# Refining a minibinder against a manganese transport regulator

The target is the manganese transport regulator from Lactobacillales.

Target sequence: MTPNKEDYIKTIYKLGGKDEFVTNKAINQMLDLSAASTTEMLNKLVHDGTVEYIRYKGAKLTQKGIKVAERLIRSHKIWEVFLVNSLGFSGESVHDQAEILEHASSVEMTERLAEFLGNPTHCPHGEEIPPYSE

Starting minibinder: NLPSLANMTREERIALVKEVIRKAEDILNELEKEGISKKKAKRLKAQMDDILSYLLAAYAAYREAHQ

Backbone model:
Amino acid sequence: MTPNKEDYIKTIYKLGGKDEFVTNKAINQMLDLSAASTTEMLNKLVHDGTVEYIRYKGAKLTQKGIKVAERLIRSHKIWEVFLVNSLGFSGESVHDQAEILEHASSVEMTERLAEFLGNPTHCPHGEEIPPYSE
Amino acid sequence: NLPSLANMTREERIALVKEVIRKAEDILNELEKEGISKKKAKRLKAQMDDILSYLLAAYAAYREAHQ
């Protein structure tokens, strides 16, 4: 899975794509991308089995896609805890670093880091950290 | 060879971590390239795991030394 594919899956998830179809327009607007780029990527994600697509309804995550999205969100928030609480990064500036690290980290690395940090349940912004699920 | 974090100031630790993140970003950019072989992709992912694991090990040693 590539970082660009992962960003789309995460975006679909944030738009409610776990439970319902989200429009191509909503995805384009959130990612600030062209309609052509979005259509091309959605076709790739359908082929990968992470997205289900229905004409005029848009995209919805498959179970595989939901797992990818939730693991990325978990990794992002776990890295934020590390950067803020262990290294003293500003809570306002850590997003860009955590965004890179979520794509760079395996599931194994994320869970090792979570254990190292004492299995935090909330990120530095006060939001819940999704639990790990097989 | 990452230097030991035990003797670094807070600013030096942050700078080192940002450099590790920059290296991870370079690897991600390589992984995104069209036509990358499965063998090369596996090697790059292993390199990425290595640098992140080393960072955690170095910080764990720092934390133990400063308890």

All structures and effects on binding are computed from a model of the interface, not measured.

## The helices around target Ala104

Round 1 makes three mutations in the binder: arginine 10 to threonine, methionine 48 to tryptophan and leucine 52 to phenylalanine. Computed binding goes down sharply. Originally, Arg10 in helix 2 hydrogen-bonds to the backbone of target Gly88. In helix 3, Met48 rests on target Ala104, and Leu52 fits against target Trp79, Ala104 and Met109. The variant cannot be placed reliably. The new rings may crowd the interface, but no single mutation can be blamed. The starting sequence remains the working design, the base for each round until a variant outperforms it.

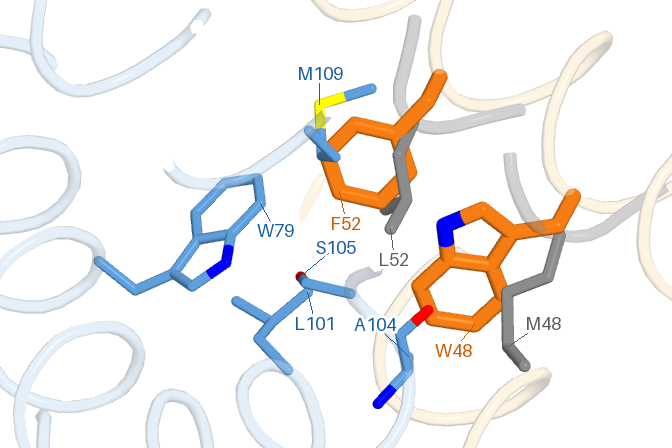
Leucine 52 to phenylalanine and methionine 48 to tryptophan, overlaid on the earlier pose, with old side chains gray, new ones orange and target residues, including Trp79, Ala104 and Met109, blue. In every panel, a dashed line is a polar contact in that particular model; the text counts only contacts that most of the models share.

Round 2 changes leucine 28 to phenylalanine, and the variant is predicted to bind far worse. Leu28, in helix 2, lies against target His103 and Ala104. With phenylalanine, no dependable bound structure emerges, which suggests that the site has little room for a rigid ring.

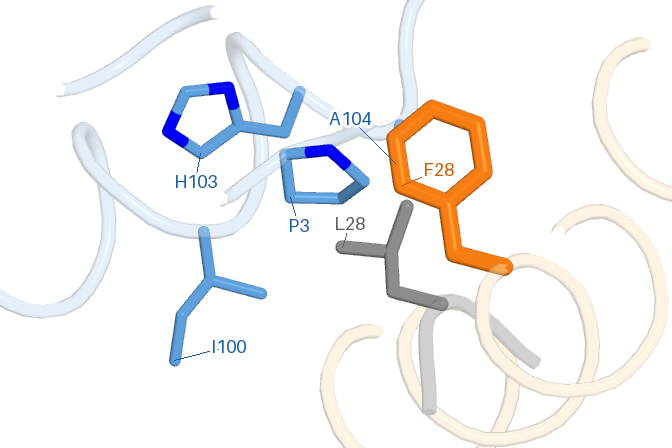
Leucine 28 to phenylalanine, beside target Pro3, Ile100, His103 and Ala104.

Round 3 combines isoleucine 21 to leucine, alanine 24 to glycine and leucine 31 to valine. Computed binding falls steeply. Ile21 had nestled against target Gln97, Ile100 and Leu101, while Ala24 only grazed target Ala104 and Leu31 had no lasting contact. The variant's position is uncertain. Glycine and valine favor helices less than the residues they replace, so helix 2 may be destabilized.

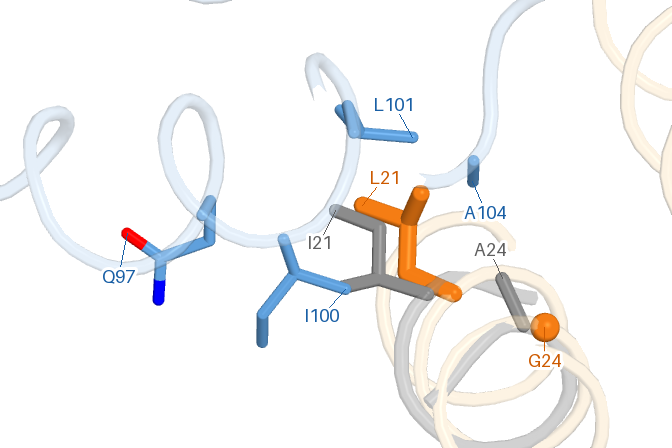
Isoleucine 21 to leucine and alanine 24 to glycine, overlaid on the earlier pose near target Gln97, Ile100, Leu101 and Ala104.

In round 4, leucine 52 to tyrosine sends computed binding far down. The tyrosine keeps the leucine's partners, adds target Leu101 and Ser105, and hydrogen-bonds to the Leu101 backbone. Binder Leu55 also gains contact with target Trp79. These additions do not explain the loss, although burying a bulky ring and its hydroxyl may cost more than the new contacts return.

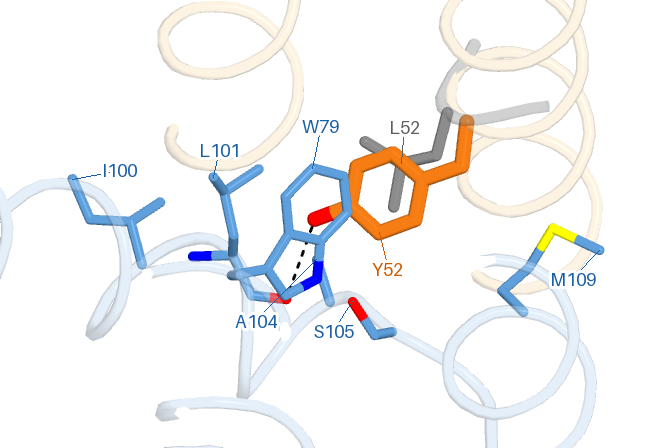
Leucine 52 to tyrosine, among target Trp79, Leu101, Ala104, Ser105 and Met109.

## The flanks at target Ile100 and Phe116

Round 5 introduces glutamate 25 to valine, glutamate 34 to histidine and alanine 60 to tryptophan. This design is predicted to bind much worse. Glu25 had leaned on target Ile100 and Ala60 on target Phe116, while Glu34, in a loop, had no consistent partner. The model finds no trustworthy arrangement for the variant, leaving the cause open.

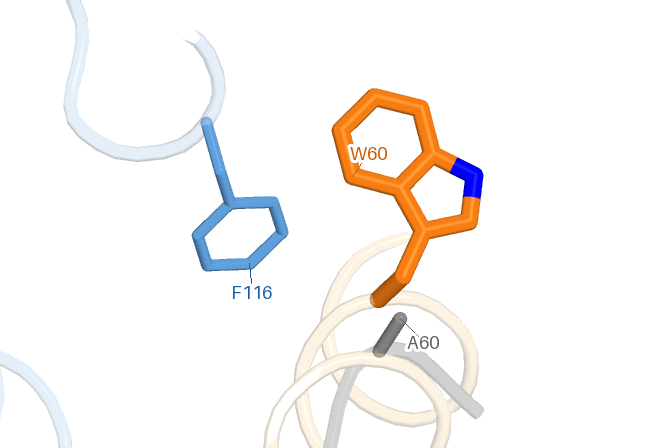
Alanine 60 to tryptophan, next to target Phe116.

Round 6 brings isoleucine 21 to asparagine, leucine 31 to asparagine and leucine 56 to isoleucine. Computed binding goes down. Asn21 still touches target Ile100 and Leu101 and hydrogen-bonds to Gln97, while position 31 stays uninvolved. Ile56 keeps target Met109 and Leu113 but trades Phe82 for Phe116. Elsewhere, binder Val17 gains target Leu83 and binder Lys18 loses target Phe89. The new hydrogen bond apparently cannot offset the other changes.

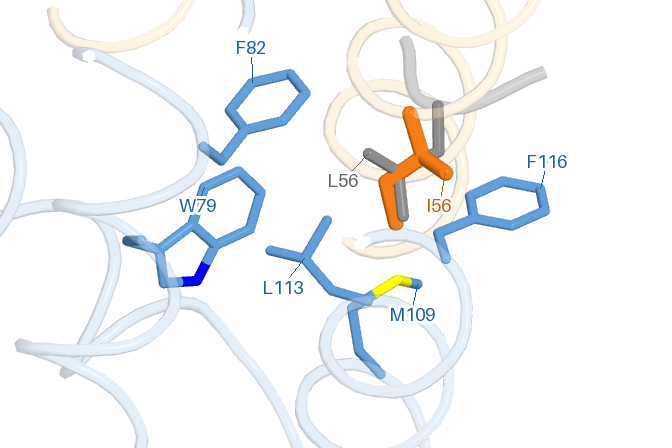
Leucine 56 to isoleucine, with target Phe82, Met109, Leu113 and Phe116.

Round 7 tests leucine 56 to valine alone, and the predicted loss of binding is large. Where leucine reaches target Phe82, Met109 and Leu113, valine retains only Leu113. This helix 3 position seems to need enough length to span the nonpolar patch.

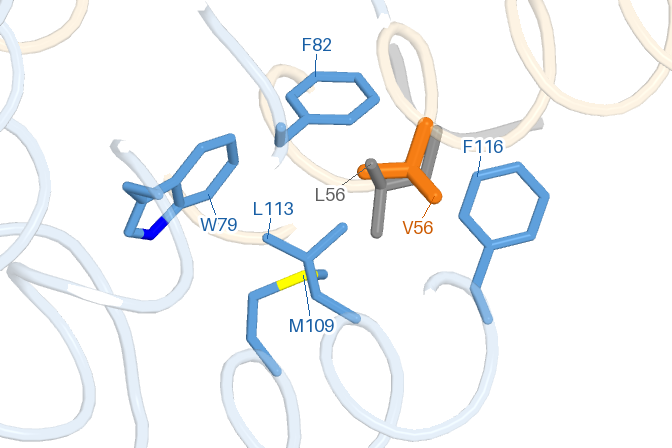
Leucine 56 to valine, facing target Phe82, Met109, Leu113 and Phe116.

In round 8, arginine 10 to valine, isoleucine 21 to histidine and arginine 63 to leucine together lower computed binding greatly. The original residues contact target Gly88, the patch around target Ile100, and target Phe116, respectively. The variant has no well-defined placement. Losing the Arg10 hydrogen bond or setting a polar ring against nonpolar side chains could each contribute.

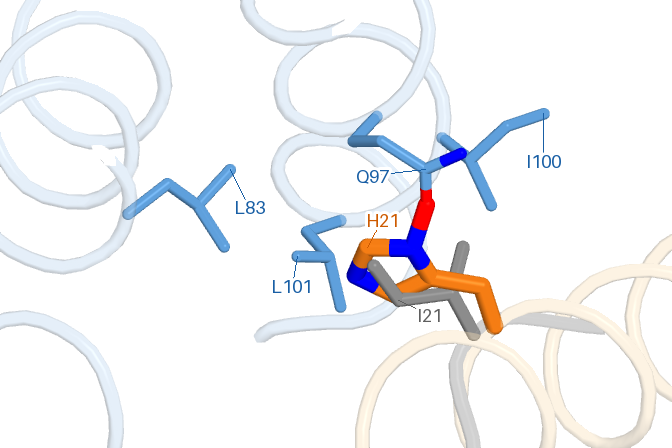
Isoleucine 21 to histidine, near target Leu83, Gln97, Ile100 and Leu101.

## Packing at target Ala104, Phe89 and Trp79

Round 9 changes methionine 48 to leucine, and the variant is predicted to bind better. Both side chains sit on target Ala104, but binder Leu28 now also reaches target Ile100, and binder Leu56 reaches target Phe116. Leucine is less flexible than methionine and may help both helices settle against the target. Leu48 enters the working design.

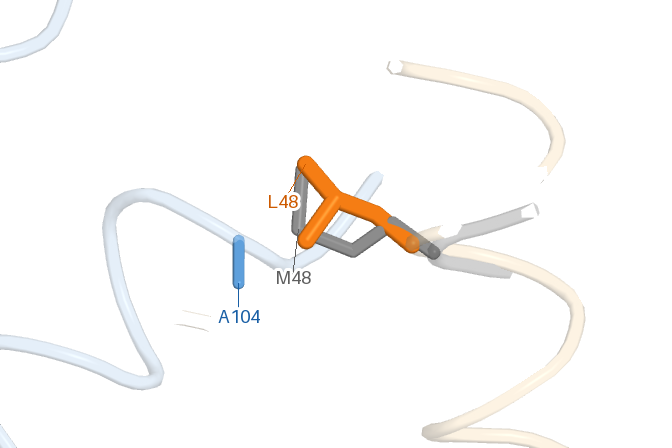
Methionine 48 to leucine, against target Ala104.

With isoleucine 14 to phenylalanine in round 10, computed binding drops far below that of the new working design. Either residue contacts target Phe89. Farther along helix 2, however, Leu28 loses target Pro3, and Glu32 loses its packing and backbone hydrogen bond with target Asn4. The larger ring may shift the helix, disturbing contacts several turns away.

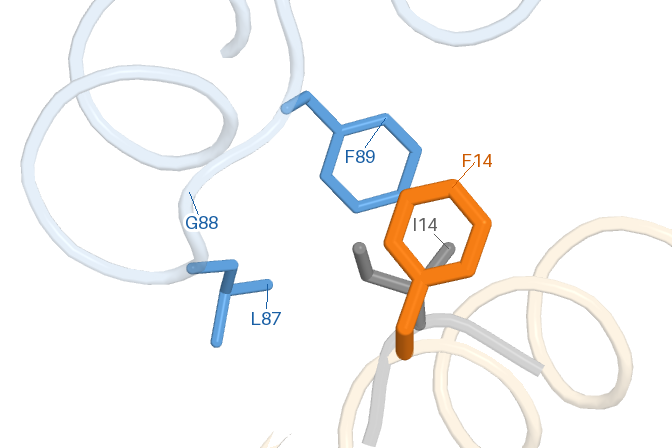
Isoleucine 14 to phenylalanine, beside target Leu87, Gly88 and Phe89.

Round 11 joins alanine 24 to glutamine, leucine 28 to lysine and leucine 55 to phenylalanine. The result is predicted to bind far worse. In the working design, Ala24 skims target Ala104, Leu28 covers target Pro3, Ile100, His103 and Ala104, and Leu55 meets target Trp79. The new contacts cannot be assigned with confidence. A buried charge at position 28 and added bulk at the other two are plausible causes.

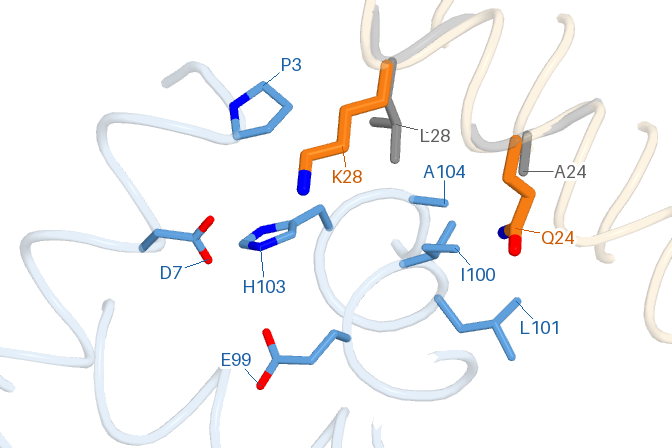
Leucine 28 to lysine and alanine 24 to glutamine, overlaid on the earlier pose near target Pro3, Ile100, His103 and Ala104.

Round 12 applies isoleucine 14 to threonine, leucine 55 to tyrosine and leucine 56 to arginine. Computed binding goes down heavily. The original side chains lie on target Phe89, Trp79 and Phe116, respectively, and the variant yields no convincing complex. Every replacement is more polar, which probably suits these aromatic partners less well.

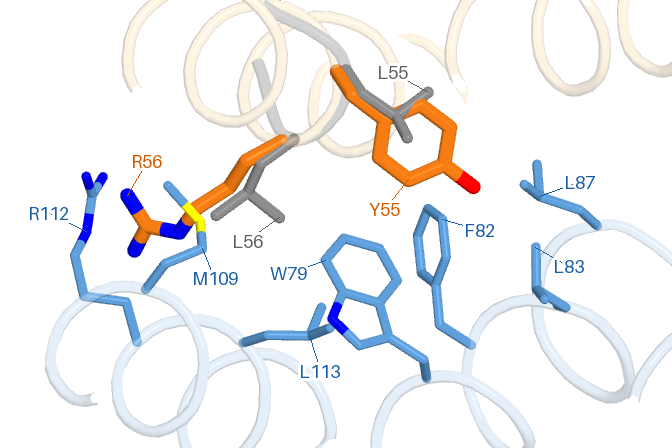
Leucine 56 to arginine and leucine 55 to tyrosine, overlaid on the earlier pose near target Trp79, Phe82, Met109 and Leu113.

## The binder's loop and the adjoining helix

In round 13, glutamate 34 to arginine gives a design predicted to bind much worse. In the current working design, this loop glutamate forms a salt bridge with target Lys44. Arginine pairs with target Glu40 instead. The exchange alone does not explain so large a loss, though a positive charge near Lys44 may be unfavorable.

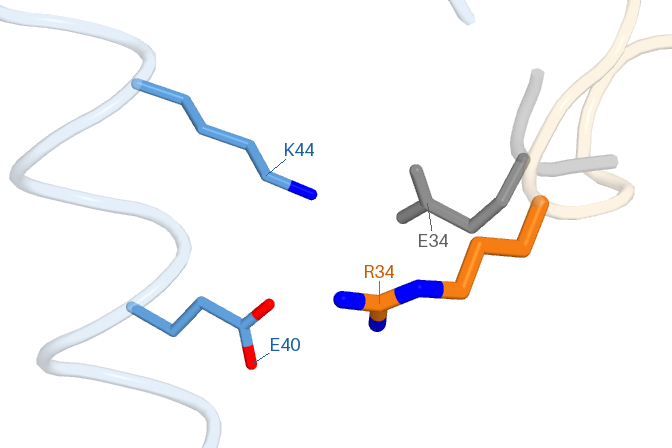
Glutamate 34 to arginine, with target Glu40 and Lys44.

Round 14 changes lysine 45 to arginine, and computed binding goes up. The lysine, in helix 3, has no stable partner, whereas arginine hydrogen-bonds to the backbones of target Met1 and His103. The charge is the same, so the gain probably comes from the broad guanidinium group, which can donate hydrogen bonds in several directions. Binder Val17 loses contact with target Phe89. Arg45 is carried forward with Leu48.

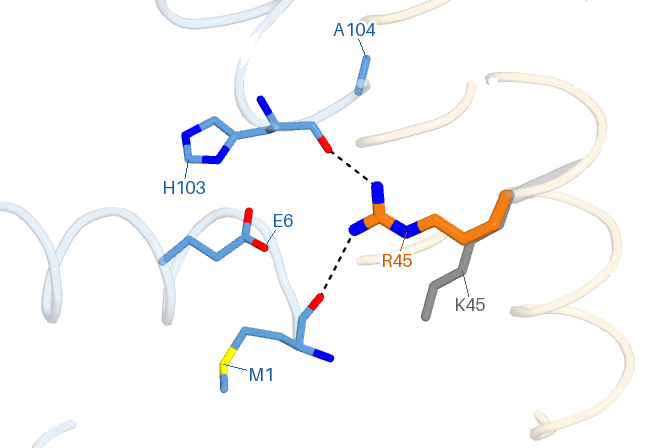
Lysine 45 to arginine, near target Met1, Glu6, His103 and Ala104.

## The surface around target Leu87 and Phe116

Round 15 combines lysine 18 to glutamate, tyrosine 59 to phenylalanine and alanine 60 to lysine. The variant is predicted to bind better. Position 18 stays marginal, brushing target Gln97 instead of Phe89. Phe59 keeps target Phe82 and Leu87 and adds Ser86 and Phe116, while Lys60 rests on Phe116 as alanine did. Binder Val17 gains target Phe82. Removing the hydroxyl may let the ring sit more snugly, but no variant isolates that effect. All three mutations join the working design.

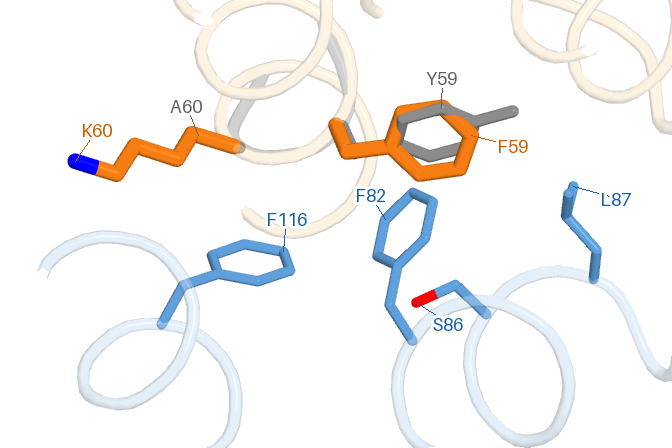
Tyrosine 59 to phenylalanine and alanine 60 to lysine, with target Phe82, Ser86, Leu87 and Phe116.

In round 16, phenylalanine 59 to isoleucine lowers computed binding. Isoleucine holds target Phe82, Leu87 and Phe116 but loses Ser86. Binder Val17 moves from target Phe82 to Phe89, and binder Arg10 gains a hydrogen bond to the backbone of target Gly88. A flat ring seems to cover this surface better than a smaller, branched side chain.

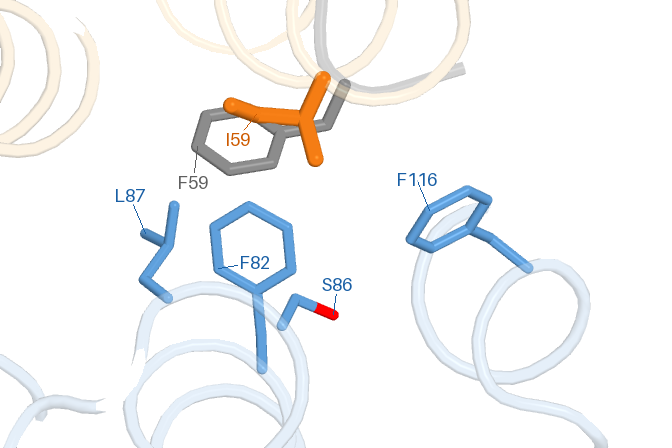
Phenylalanine 59 to isoleucine, among target Phe82, Ser86, Leu87 and Phe116.

Round 17 changes arginine 13 to leucine, leaving computed binding about level. The arginine, in helix 2, only grazes target Ser86 and Leu87, while leucine settles on Leu87. Binder Val17 and Glu18 gain target Phe89, and binder Phe59 exchanges target Leu87 for Leu117. The packing appears merely redistributed, and the working design keeps Arg13.

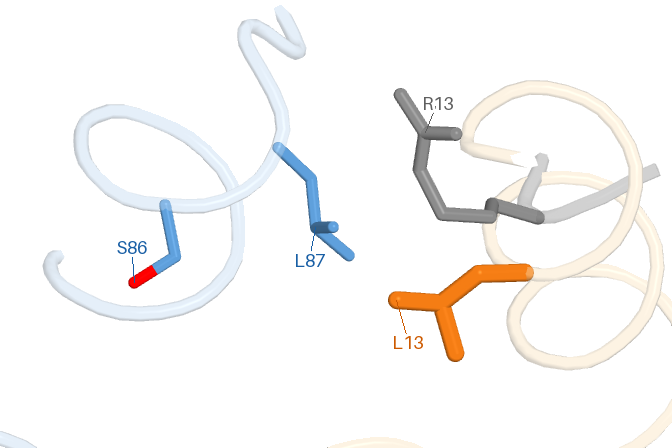
Arginine 13 to leucine, beside target Ser86 and Leu87.

Round 18 makes the mutations isoleucine 21 to alanine, leucine 52 to tyrosine and arginine 63 to glutamate. Computed binding falls a long way. Ala21 keeps target Leu101 but loses Gln97 and Ile100, and Tyr52 loses target Ala104 and Ser105. Glu63 still touches target Phe116 but lacks the arginine's hydrogen bond to its backbone. Binder Leu28 also loses target Ile100 and binder Arg45 its bond to target His103, although binder Glu32 gains target Pro3. Tyr52 was unfavorable alone in round 4 and probably shares the blame.

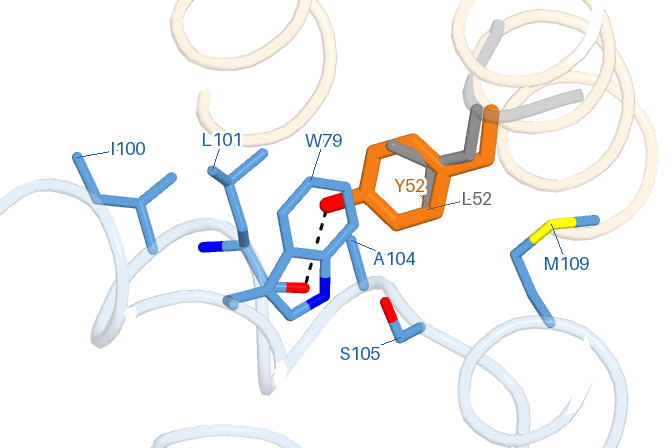
Leucine 52 to tyrosine, with target Trp79, Ala104, Ser105 and Met109.

Round 19 changes arginine 10 to histidine, and the variant is predicted to bind about equally well. The arginine's hydrogen bond to the backbone of target Leu87 gives way to packing against the same residue, which suggests that this bond is replaceable. Arg10 stays.

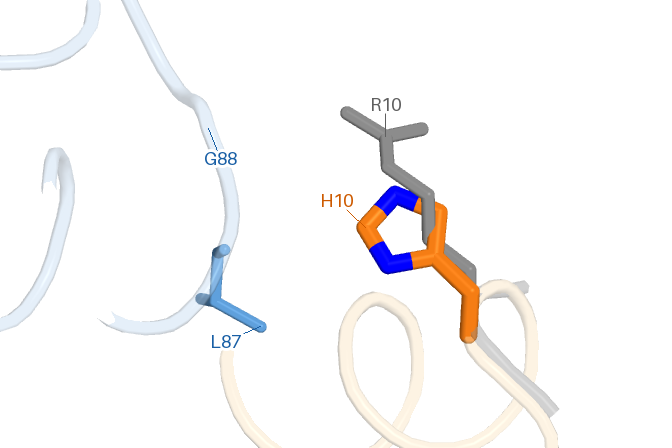
Arginine 10 to histidine, near target Leu87 and Gly88.

## The interface as a whole

The best design is the one from round 15, carrying Glu18, Arg45, Leu48, Phe59 and Lys60. It is predicted to bind far better than the starting minibinder, and its interface is modelled with confidence.

Final sequence: NLPSLANMTREERIALVEEVIRKAEDILNELEKEGISKKKAKRLRAQLDDILSYLLAAFKAYREAHQ

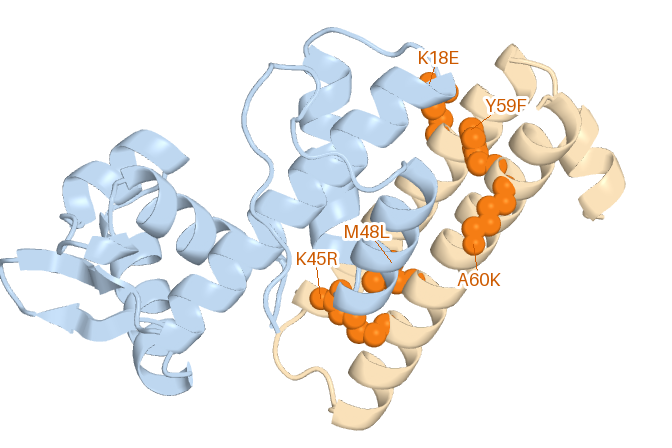
The final complex, with the target pale blue, the binder pale orange and the side chains that differ from the start as orange spheres.

The predictions favor two binder helices that present closely fitted nonpolar side chains. On helix 2, Ile14 meets target Phe89, Val17 meets target Phe82 and Leu87, and Ile21 and Leu28 cover the target's surface from Gln97 to Ala104. On helix 3, leucines at 48, 52, 55 and 56 together span target Ala104, Trp79, Met109, Leu113 and Phe116. Position 59 does better with phenylalanine than with isoleucine.

Around this core, the predictions favor arginine at 45 to reach the target's backbone, and glutamate over arginine at 34, opposite target Lys44. Binder Glu32, Ser53 and Arg63 add modelled hydrogen bonds to target Asn4, Arg112 and Phe116, respectively, though none is tested alone. Binder positions 10 and 13 allow some variation.

The clearest things to avoid are aromatic rings at binder positions 14, 28 and 52, a shortened side chain at 56 and charge reversal at 34. Polar replacements in the core also fare poorly, but are seen only alongside other mutations. In these predictions, a side chain that fits its site matters more than one that simply touches more of the target.